How can a small helical protein grip a surface where greasy side chains, many of them on loops, sit among acidic and basic ones? It has to cover nonpolar patches without burying charges that lack a partner. That is the problem posed by this site on 2-amino-4-hydroxy-6-hydroxymethyldihydropteridine diphosphokinase from Vibrionaceae, the target of a 63-residue minibinder. All structures and binding effects described here are computed, not measured in a laboratory.

Target sequence: MTQVLVSVGSNIEREHHISEGIAALRELDPQCRCSRIFEAVPVGFEGPNFYNLVVELHTELSLEGIMAALREIESRWGRERDAIKFRDRTLDIDLLTYGELSQPEGPTLPRNDVYKFAFTLWPLAELCPDQIIPGDDKTYQEAWDAFSEEQPLWPVTDFSL

Starting binder: KSKPMTKEEKEELLGLLEDVYDRFVAAGNPDDEFAIEREMNKIADGFQSWRAFYIVRYFVKSL

Modelled complex:
Amino acid sequence: MTQVLVSVGSNIEREHHISEGIAALRELDPQCRCSRIFEAVPVGFEGPNFYNLVVELHTELSLEGIMAALREIESRWGRERDAIKFRDRTLDIDLLTYGELSQPEGPTLPRNDVYKFAFTLWPLAELCPDQIIPGDDKTYQEAWDAFSEEQPLWPVTDFSL
Amino acid sequence: KSKPMTKEEKEELLGLLEDVYDRFVAAGNPDDEFAIEREMNKIADGFQSWRAFYIVRYFVKSL
Repeated sequence: MTQVLVSVGSNIEREHHISEGIAALRELDPQCRCSRIFEAVPVGFEGPNFYNLVVELHTELSLEGIMAALREIESRWGRERDAIKFRDRTLDIDLLTYGELSQPEGPTLPRNDVYKFAFTLWPLAELCPDQIIPGDDKTYQEAWDAFSEEQPLWPVTDFSL
Repeated sequence: KSKPMTKEEKEELLGLLEDVYDRFVAAGNPDDEFAIEREMNKIADGFQSWRAFYIVRYFVKSL
């Protein structure tokens, strides 16, 4: 079993799509753990705010296997590949880490989101505060404590899974 | 230190990202998504805004 950390986001019928995304991830691992859900402002376009969270799951799938499974789940909630960029997103699912794997490409792991976005790092620090980030010398909590960029983000209190 | 990107900066970034993708297509590698994103993130790093990385993330997902 390999630990996998996954980001999940939506700003279209976001309670519905987040609920469906989590249900699909529970089919991969019935024991998966979810962070709190956070609300974030869309960047680069106008639209509804996103709900974002991180999910921890454990899998026997290979890196390629879990990426294919996550893409299949994401695709159920359809977007046109040639659609207008930076539009509203029904369901976004991204692989953040695969076990302790640290690599510069194919994909880049840990995903850069871990370091770049409060809506990814805050949930990670909640789920895995004392875990060292793969390939780093800091824990997720230490990285969050040092995170100085102001990015608008707040916990959602009127929706739970 | 967090500042919004201007419309001009966003348009410049999007144009540069399209140029990267066009080069991969011309080289016969339109499906090399990880290499495409890596090159686009190098471009985003030069904009000194976390918002540029966000734009790359969603640009790649729309390819």

Each mutant is made from the current lead, initially the starting binder, and compared with it. Mutations always refer to the binder.

## Trp50Ser

Does Trp50Ser disrupt the binder's association with the target?

Prediction: Yes, association weakens. In helix 3, the binder's Trp50 rests against target Val43, Phe117, Glu149 and Gln151. The mutant has no reliable pose, but serine is probably too small to cover that patch. Tryptophan stays.

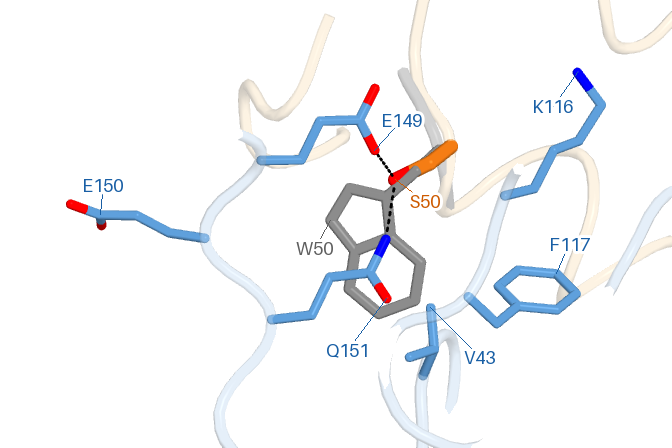
Trp50Ser near target Val43, Phe117, Glu149 and Gln151, with the old side chain gray, the new one orange and target residues blue. These views use one predicted model apiece and draw its polar contacts as dashes; the text goes by what most predictions agree on, which may be fewer bonds.

## Tyr58Asp

If Tyr58Asp were built, would it beat the current lead?

Prediction: Probably not; it would fall far short. The helix 3 tyrosine touches target Phe50, Phe86 and Arg89 and hydrogen-bonds to Asp92. The mutant cannot be placed with confidence, though aspartate would presumably give up the ring's packing and bring negative charge toward target Asp92.

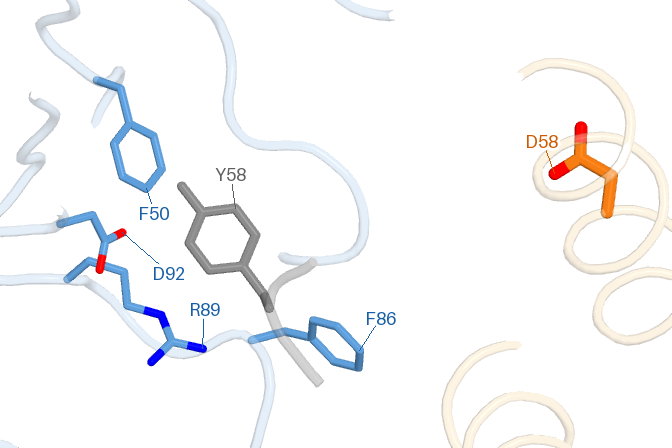
Tyr58Asp overlaid on the lead's pose, with target Phe50, Phe86, Arg89 and Asp92.

## Phe59Tyr

What does Phe59Tyr mean for binding?

Prediction: Greatly reduced binding. This helix 3 phenylalanine only grazes target Phe86, and the mutant's placement is uncertain. So light a contact does not explain why an added hydroxyl costs so much.

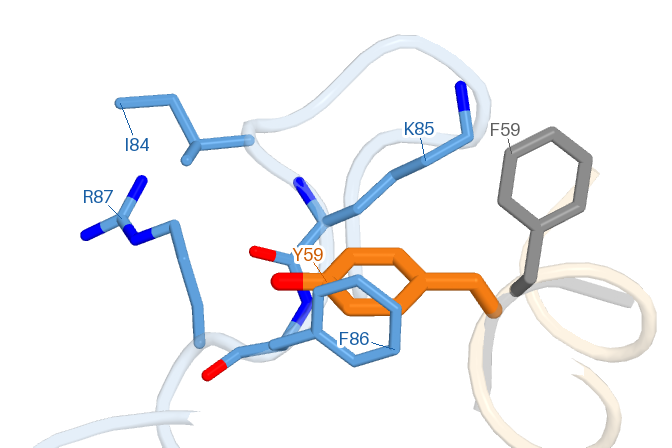
Phe59Tyr overlaid on the lead's pose, beside target Lys85 and Phe86.

## Arg38Lys

Does Arg38Lys make the binder hold the target better?

Prediction: No, it binds far worse. The helix 2 arginine forms a salt bridge with target Glu105. Lysine keeps the charge, and without a dependable pose for the mutant, the loss goes unexplained.

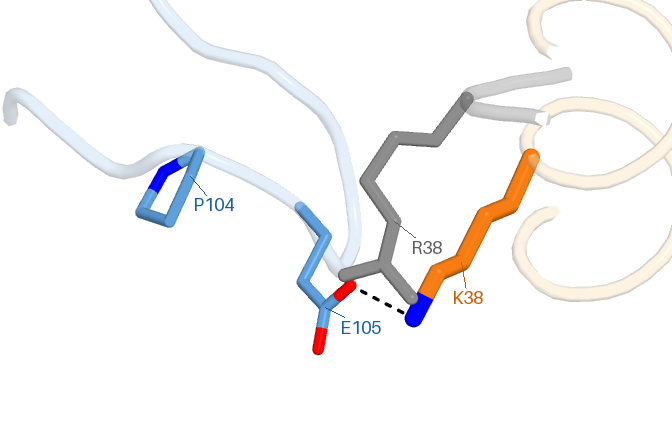
Arg38Lys beside target Pro104 and Glu105.

## Phe59Glu

Does Phe59Glu interfere with association?

Prediction: Yes, association is reduced. An acid replaces the ring that brushes target Phe86, and no clear binding mode emerges. Since tyrosine also loses, the position may prefer a wholly nonpolar side chain.

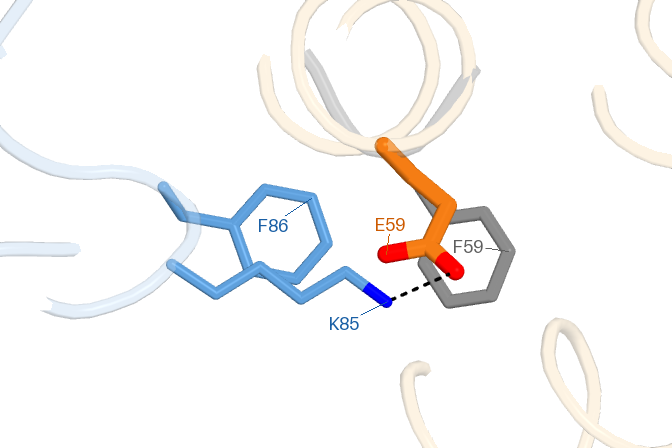
Phe59Glu beside target Lys85 and Phe86.

## Trp50His

Would a Trp50His mutant outperform the current lead?

Prediction: Probably not; it would trail by a wide margin. Its pose is unresolved, but histidine's smaller, more polar ring may be a poor substitute for tryptophan against target Val43 and Phe117. The starting binder remains the lead.

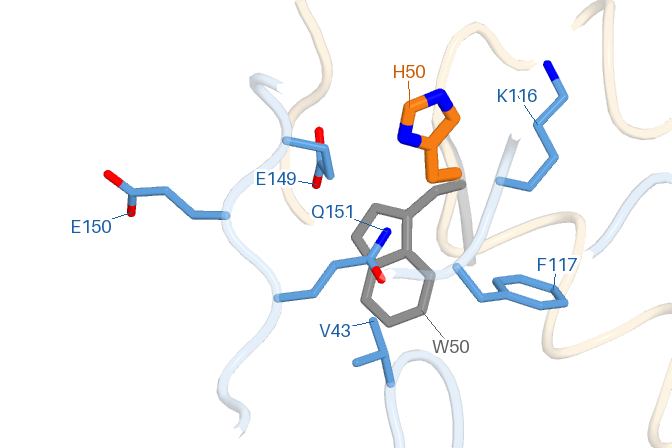
Trp50His near target Val43, Phe117, Glu149 and Gln151.

## Arg57Lys

What is the binding consequence of Arg57Lys?

Prediction: Enhanced binding, so this mutant becomes the lead. At this helix 3 position, either side chain forms salt bridges with target Asp94 and Asp113 while lying near the like charge of target Arg111. Elsewhere, binder Tyr54 gains contact with target Pro42, and binder Lys61 with target Arg89. Lysine's compact charged tip may let the helix settle more closely.

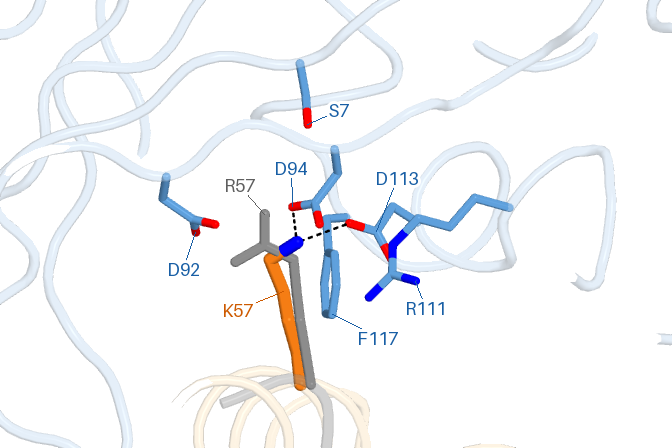
Arg57Lys among target Asp92, Asp94, Arg111 and Asp113.

## Leu14Lys

Does Leu14Lys improve binding?

Prediction: Yes, binding goes up, and the mutation is kept. The helix 1 leucine leans on target Phe86, whereas the lysine finds no steady partner in this model. However, binder Ser2 gains a backbone hydrogen bond to target Glu149, binder Tyr58 meets target Phe45, and a close approach between the positive charges of binder Lys61 and target Arg89 disappears. The benefit may therefore be indirect.

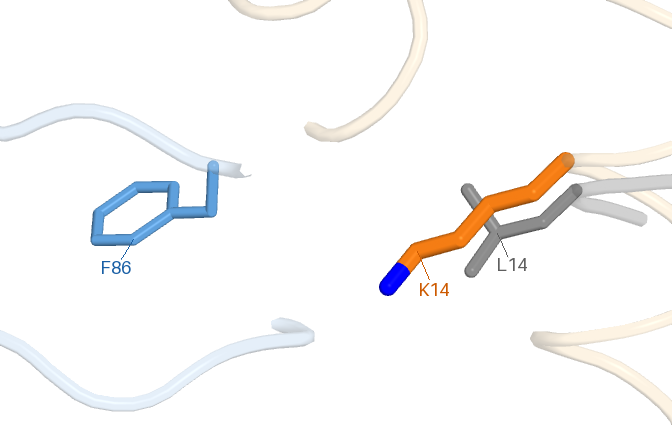
Leu14Lys beside target Phe86.

## Trp50Gly

Does Trp50Gly disrupt association?

Prediction: Yes, severely. Packing against target Val43, Phe117 and Gln151 gives way to a backbone hydrogen bond with Glu149. Among other shifts, binder Arg51 picks up a salt bridge to target Glu149 and a hydrogen bond to the backbone of Glu150. These polar contacts apparently cannot replace the large ring.

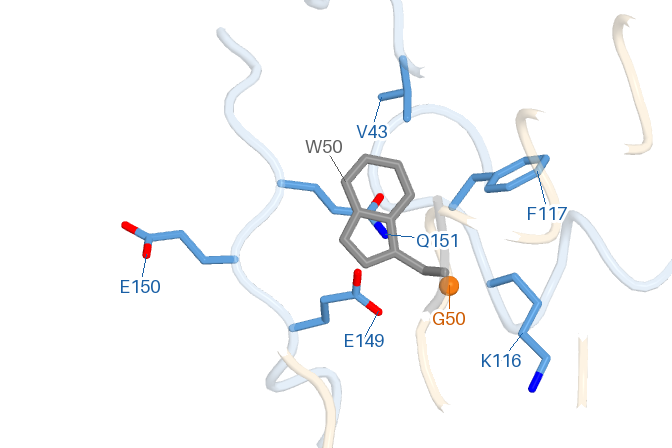
Trp50Gly near target Val43, Phe117, Glu149 and Glu150.

## Trp50Phe

Suppose Trp50Phe were made: would it surpass the current lead?

Prediction: Probably not; it would fall short. Phenylalanine still reaches target Val43, Phe117 and Gln151, and touches Glu149 too. Yet binder Ser2 loses its hydrogen bond to target Glu149, and binder Lys61 loses those to target Arg89 and Ile93. The smaller ring may seat the whole binder differently, and tryptophan is retained.

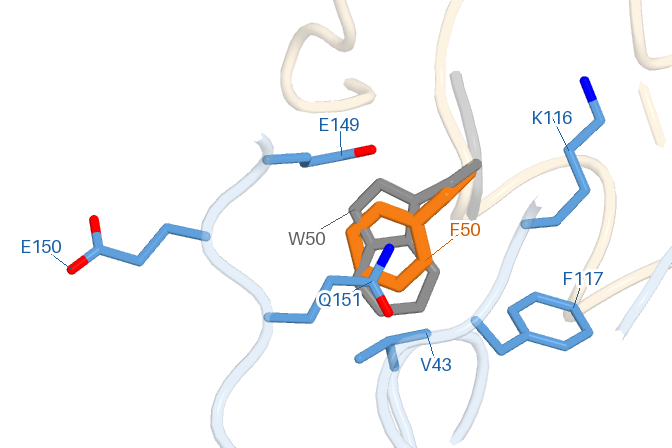
Trp50Phe near target Val43, Phe117, Glu149 and Gln151.

## Lys57Gln

How does Lys57Gln affect binding?

Prediction: Binding drops sharply. No trustworthy pose is available, but neutral glutamine cannot reproduce lysine's salt bridges with target Asp94 and Asp113. This suggests that the positive charge matters here, despite target Arg111 nearby.

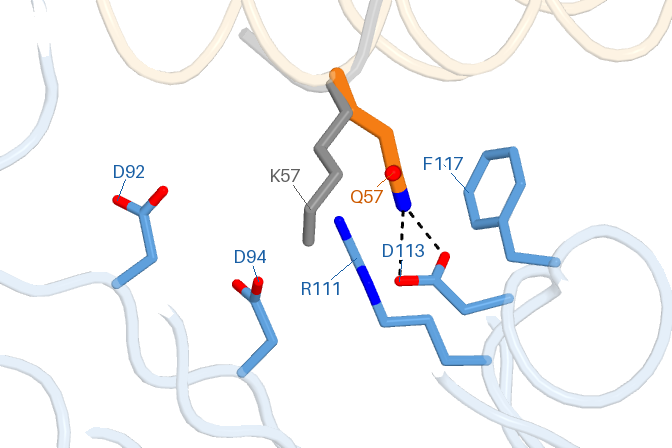
Lys57Gln among target Asp94, Arg111 and Asp113.

## Glu18Tyr

Does Glu18Tyr tighten binding?

Prediction: No, binding stays about the same. Neither residue at this helix 1 position makes lasting contact with the target, so the new ring probably has nothing to grip. The lead keeps glutamate.

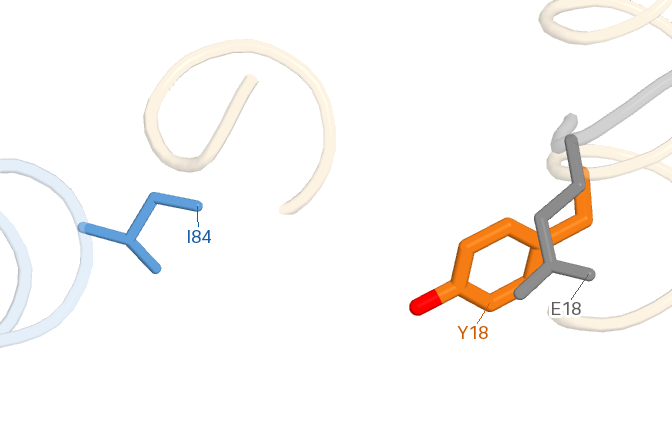
Glu18Tyr with target Ile84.

## Phe34Trp/Arg38Lys

Does Phe34Trp/Arg38Lys disturb association?

Prediction: No, association is essentially unaffected, and the pair is not carried forward. In helix 2, tryptophan covers target Met67, Gly106 and Pro107 as phenylalanine does. Lysine preserves the salt bridge to target Glu105 but not arginine's packing there, and binder Lys61 loses a backbone hydrogen bond to target Arg89. Arg38Lys alone fares badly in the starting binder, so either tryptophan or the changed lead may compensate; this mutant cannot tell us which.

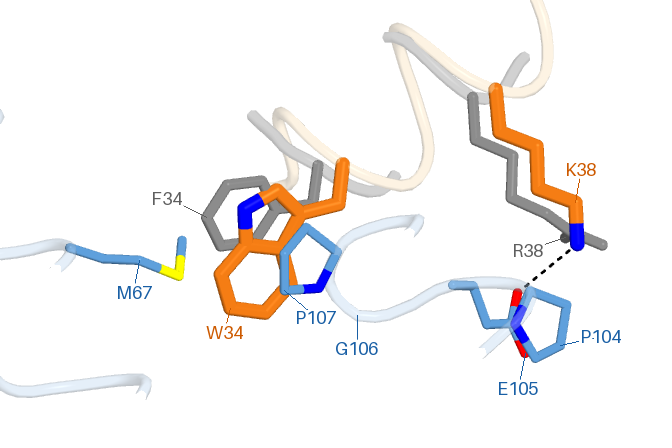
Phe34Trp/Arg38Lys near target Met67, Glu105, Gly106 and Pro107.

## Arg51Lys

If built, would Arg51Lys beat the current lead?

Prediction: Most likely, yes, and it takes over as lead. Both side chains lie against target Val43 from helix 3, so the contacts do not reveal why lysine is preferred.

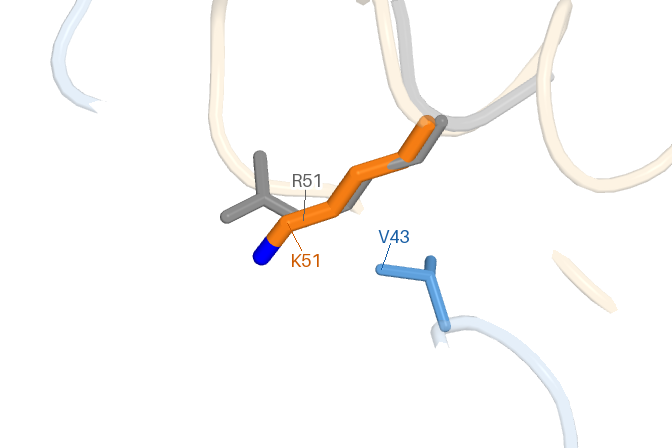
Arg51Lys beside target Val43.

## Gly15Glu

What does Gly15Glu do to binding?

Prediction: Binding is roughly unaltered. Glutamate generally suits a helix better than glycine, but neither engages the target from this spot in helix 1. Glycine stays.

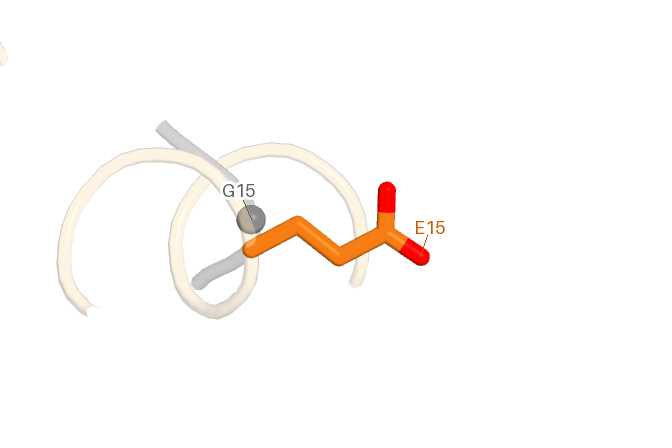
Gly15Glu, with no target residue close enough to draw.

## Tyr58Gln

Does Tyr58Gln strengthen the binder's hold?

Prediction: No, it binds worse. In the current lead, the tyrosine nestles against target Phe45, Phe50 and Arg89. Glutamine still touches Phe45 and makes a backbone hydrogen bond to Arg89, but misses Phe50. As with aspartate, the likely cost is the missing aromatic surface.

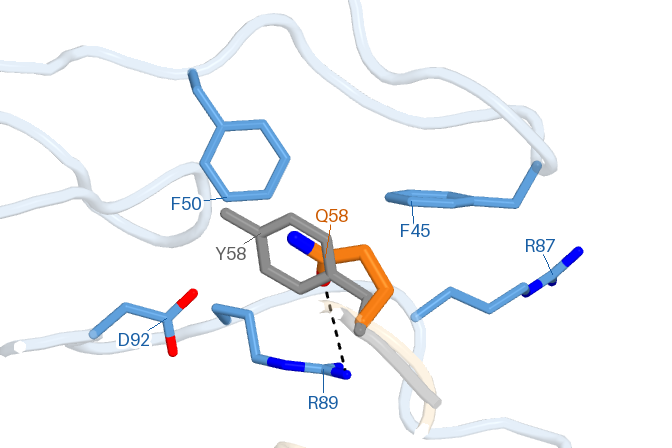
Tyr58Gln among target Phe45, Phe50 and Arg89.

## Lys57Arg

Does Lys57Arg impair association?

Prediction: Yes, association is weakened, so lysine stays. Arginine keeps the salt bridges to target Asp94 and Asp113 and remains close to Arg111. The contacts do not separate the two residues, but the result agrees with the earlier swap and suggests that shape matters along with charge.

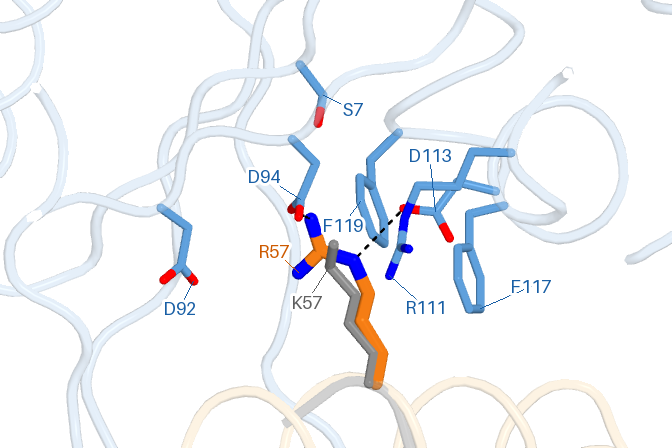
Lys57Arg among target Asp94, Arg111 and Asp113.

## Glu9Asp/Lys10Ile

Would Glu9Asp/Lys10Ile bind better than the current lead?

Prediction: Most likely, yes, and both mutations are kept. Neither helix 1 position has a persistent target contact before or after. The contacts leave the gain unexplained, and neither mutation can be credited alone.

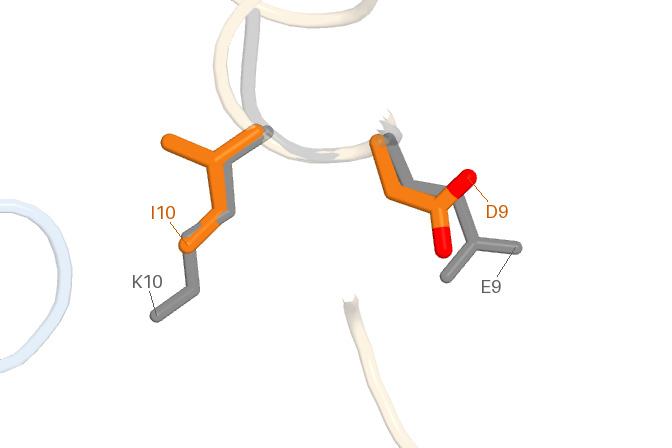
Glu9Asp/Lys10Ile, with no target residue near enough to show.

## What this target wants

The best design combines Glu9Asp/Lys10Ile/Leu14Lys/Arg51Lys/Arg57Lys. It is predicted to bind far better than the start, with a confidently modelled interface.

Final binder: KSKPMTKEDIEELKGLLEDVYDRFVAAGNPDDEFAIEREMNKIADGFQSWKAFYIVKYFVKSL

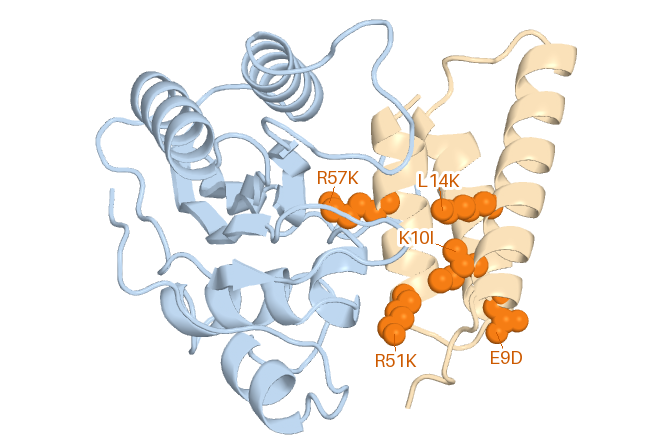
The final complex, with the target pale blue, the binder pale orange and side chains that differ from the start as orange spheres.

The predictions favor an interface carried by the binder's helix 3, with large aromatic side chains: Trp50 against target Val43 and Phe117, and Tyr58 against target Phe50 and Arg89. Binder position 59 prefers phenylalanine, which meets target Lys85 and Phe86 in the final model. Binder Phe53, Tyr54 and Ile55 extend the packing, though no mutant tests them.

Positive charges complement the rings. Lysine is favored at binder position 57, facing target Asp94 and Asp113, while the untested binder Lys61 pairs with target Glu74 and Asp94. Lysine is also preferred at binder positions 51 and 14; in the final model, the latter reaches target Phe86 and the backbone of Gly44. From helix 2, binder Phe34 covers target Met67 and Pro107, and binder Glu37 and Arg38 pair with target Arg111 and Glu105, respectively.

The predictions argue against shrinking or removing the binder's rings at 50 and 58, adding polarity at 59, or neutralizing 57. They also advise against treating arginine and lysine as interchangeable: the swap that helps predicted binding at 51 and 57 hurts it badly when made alone at 38.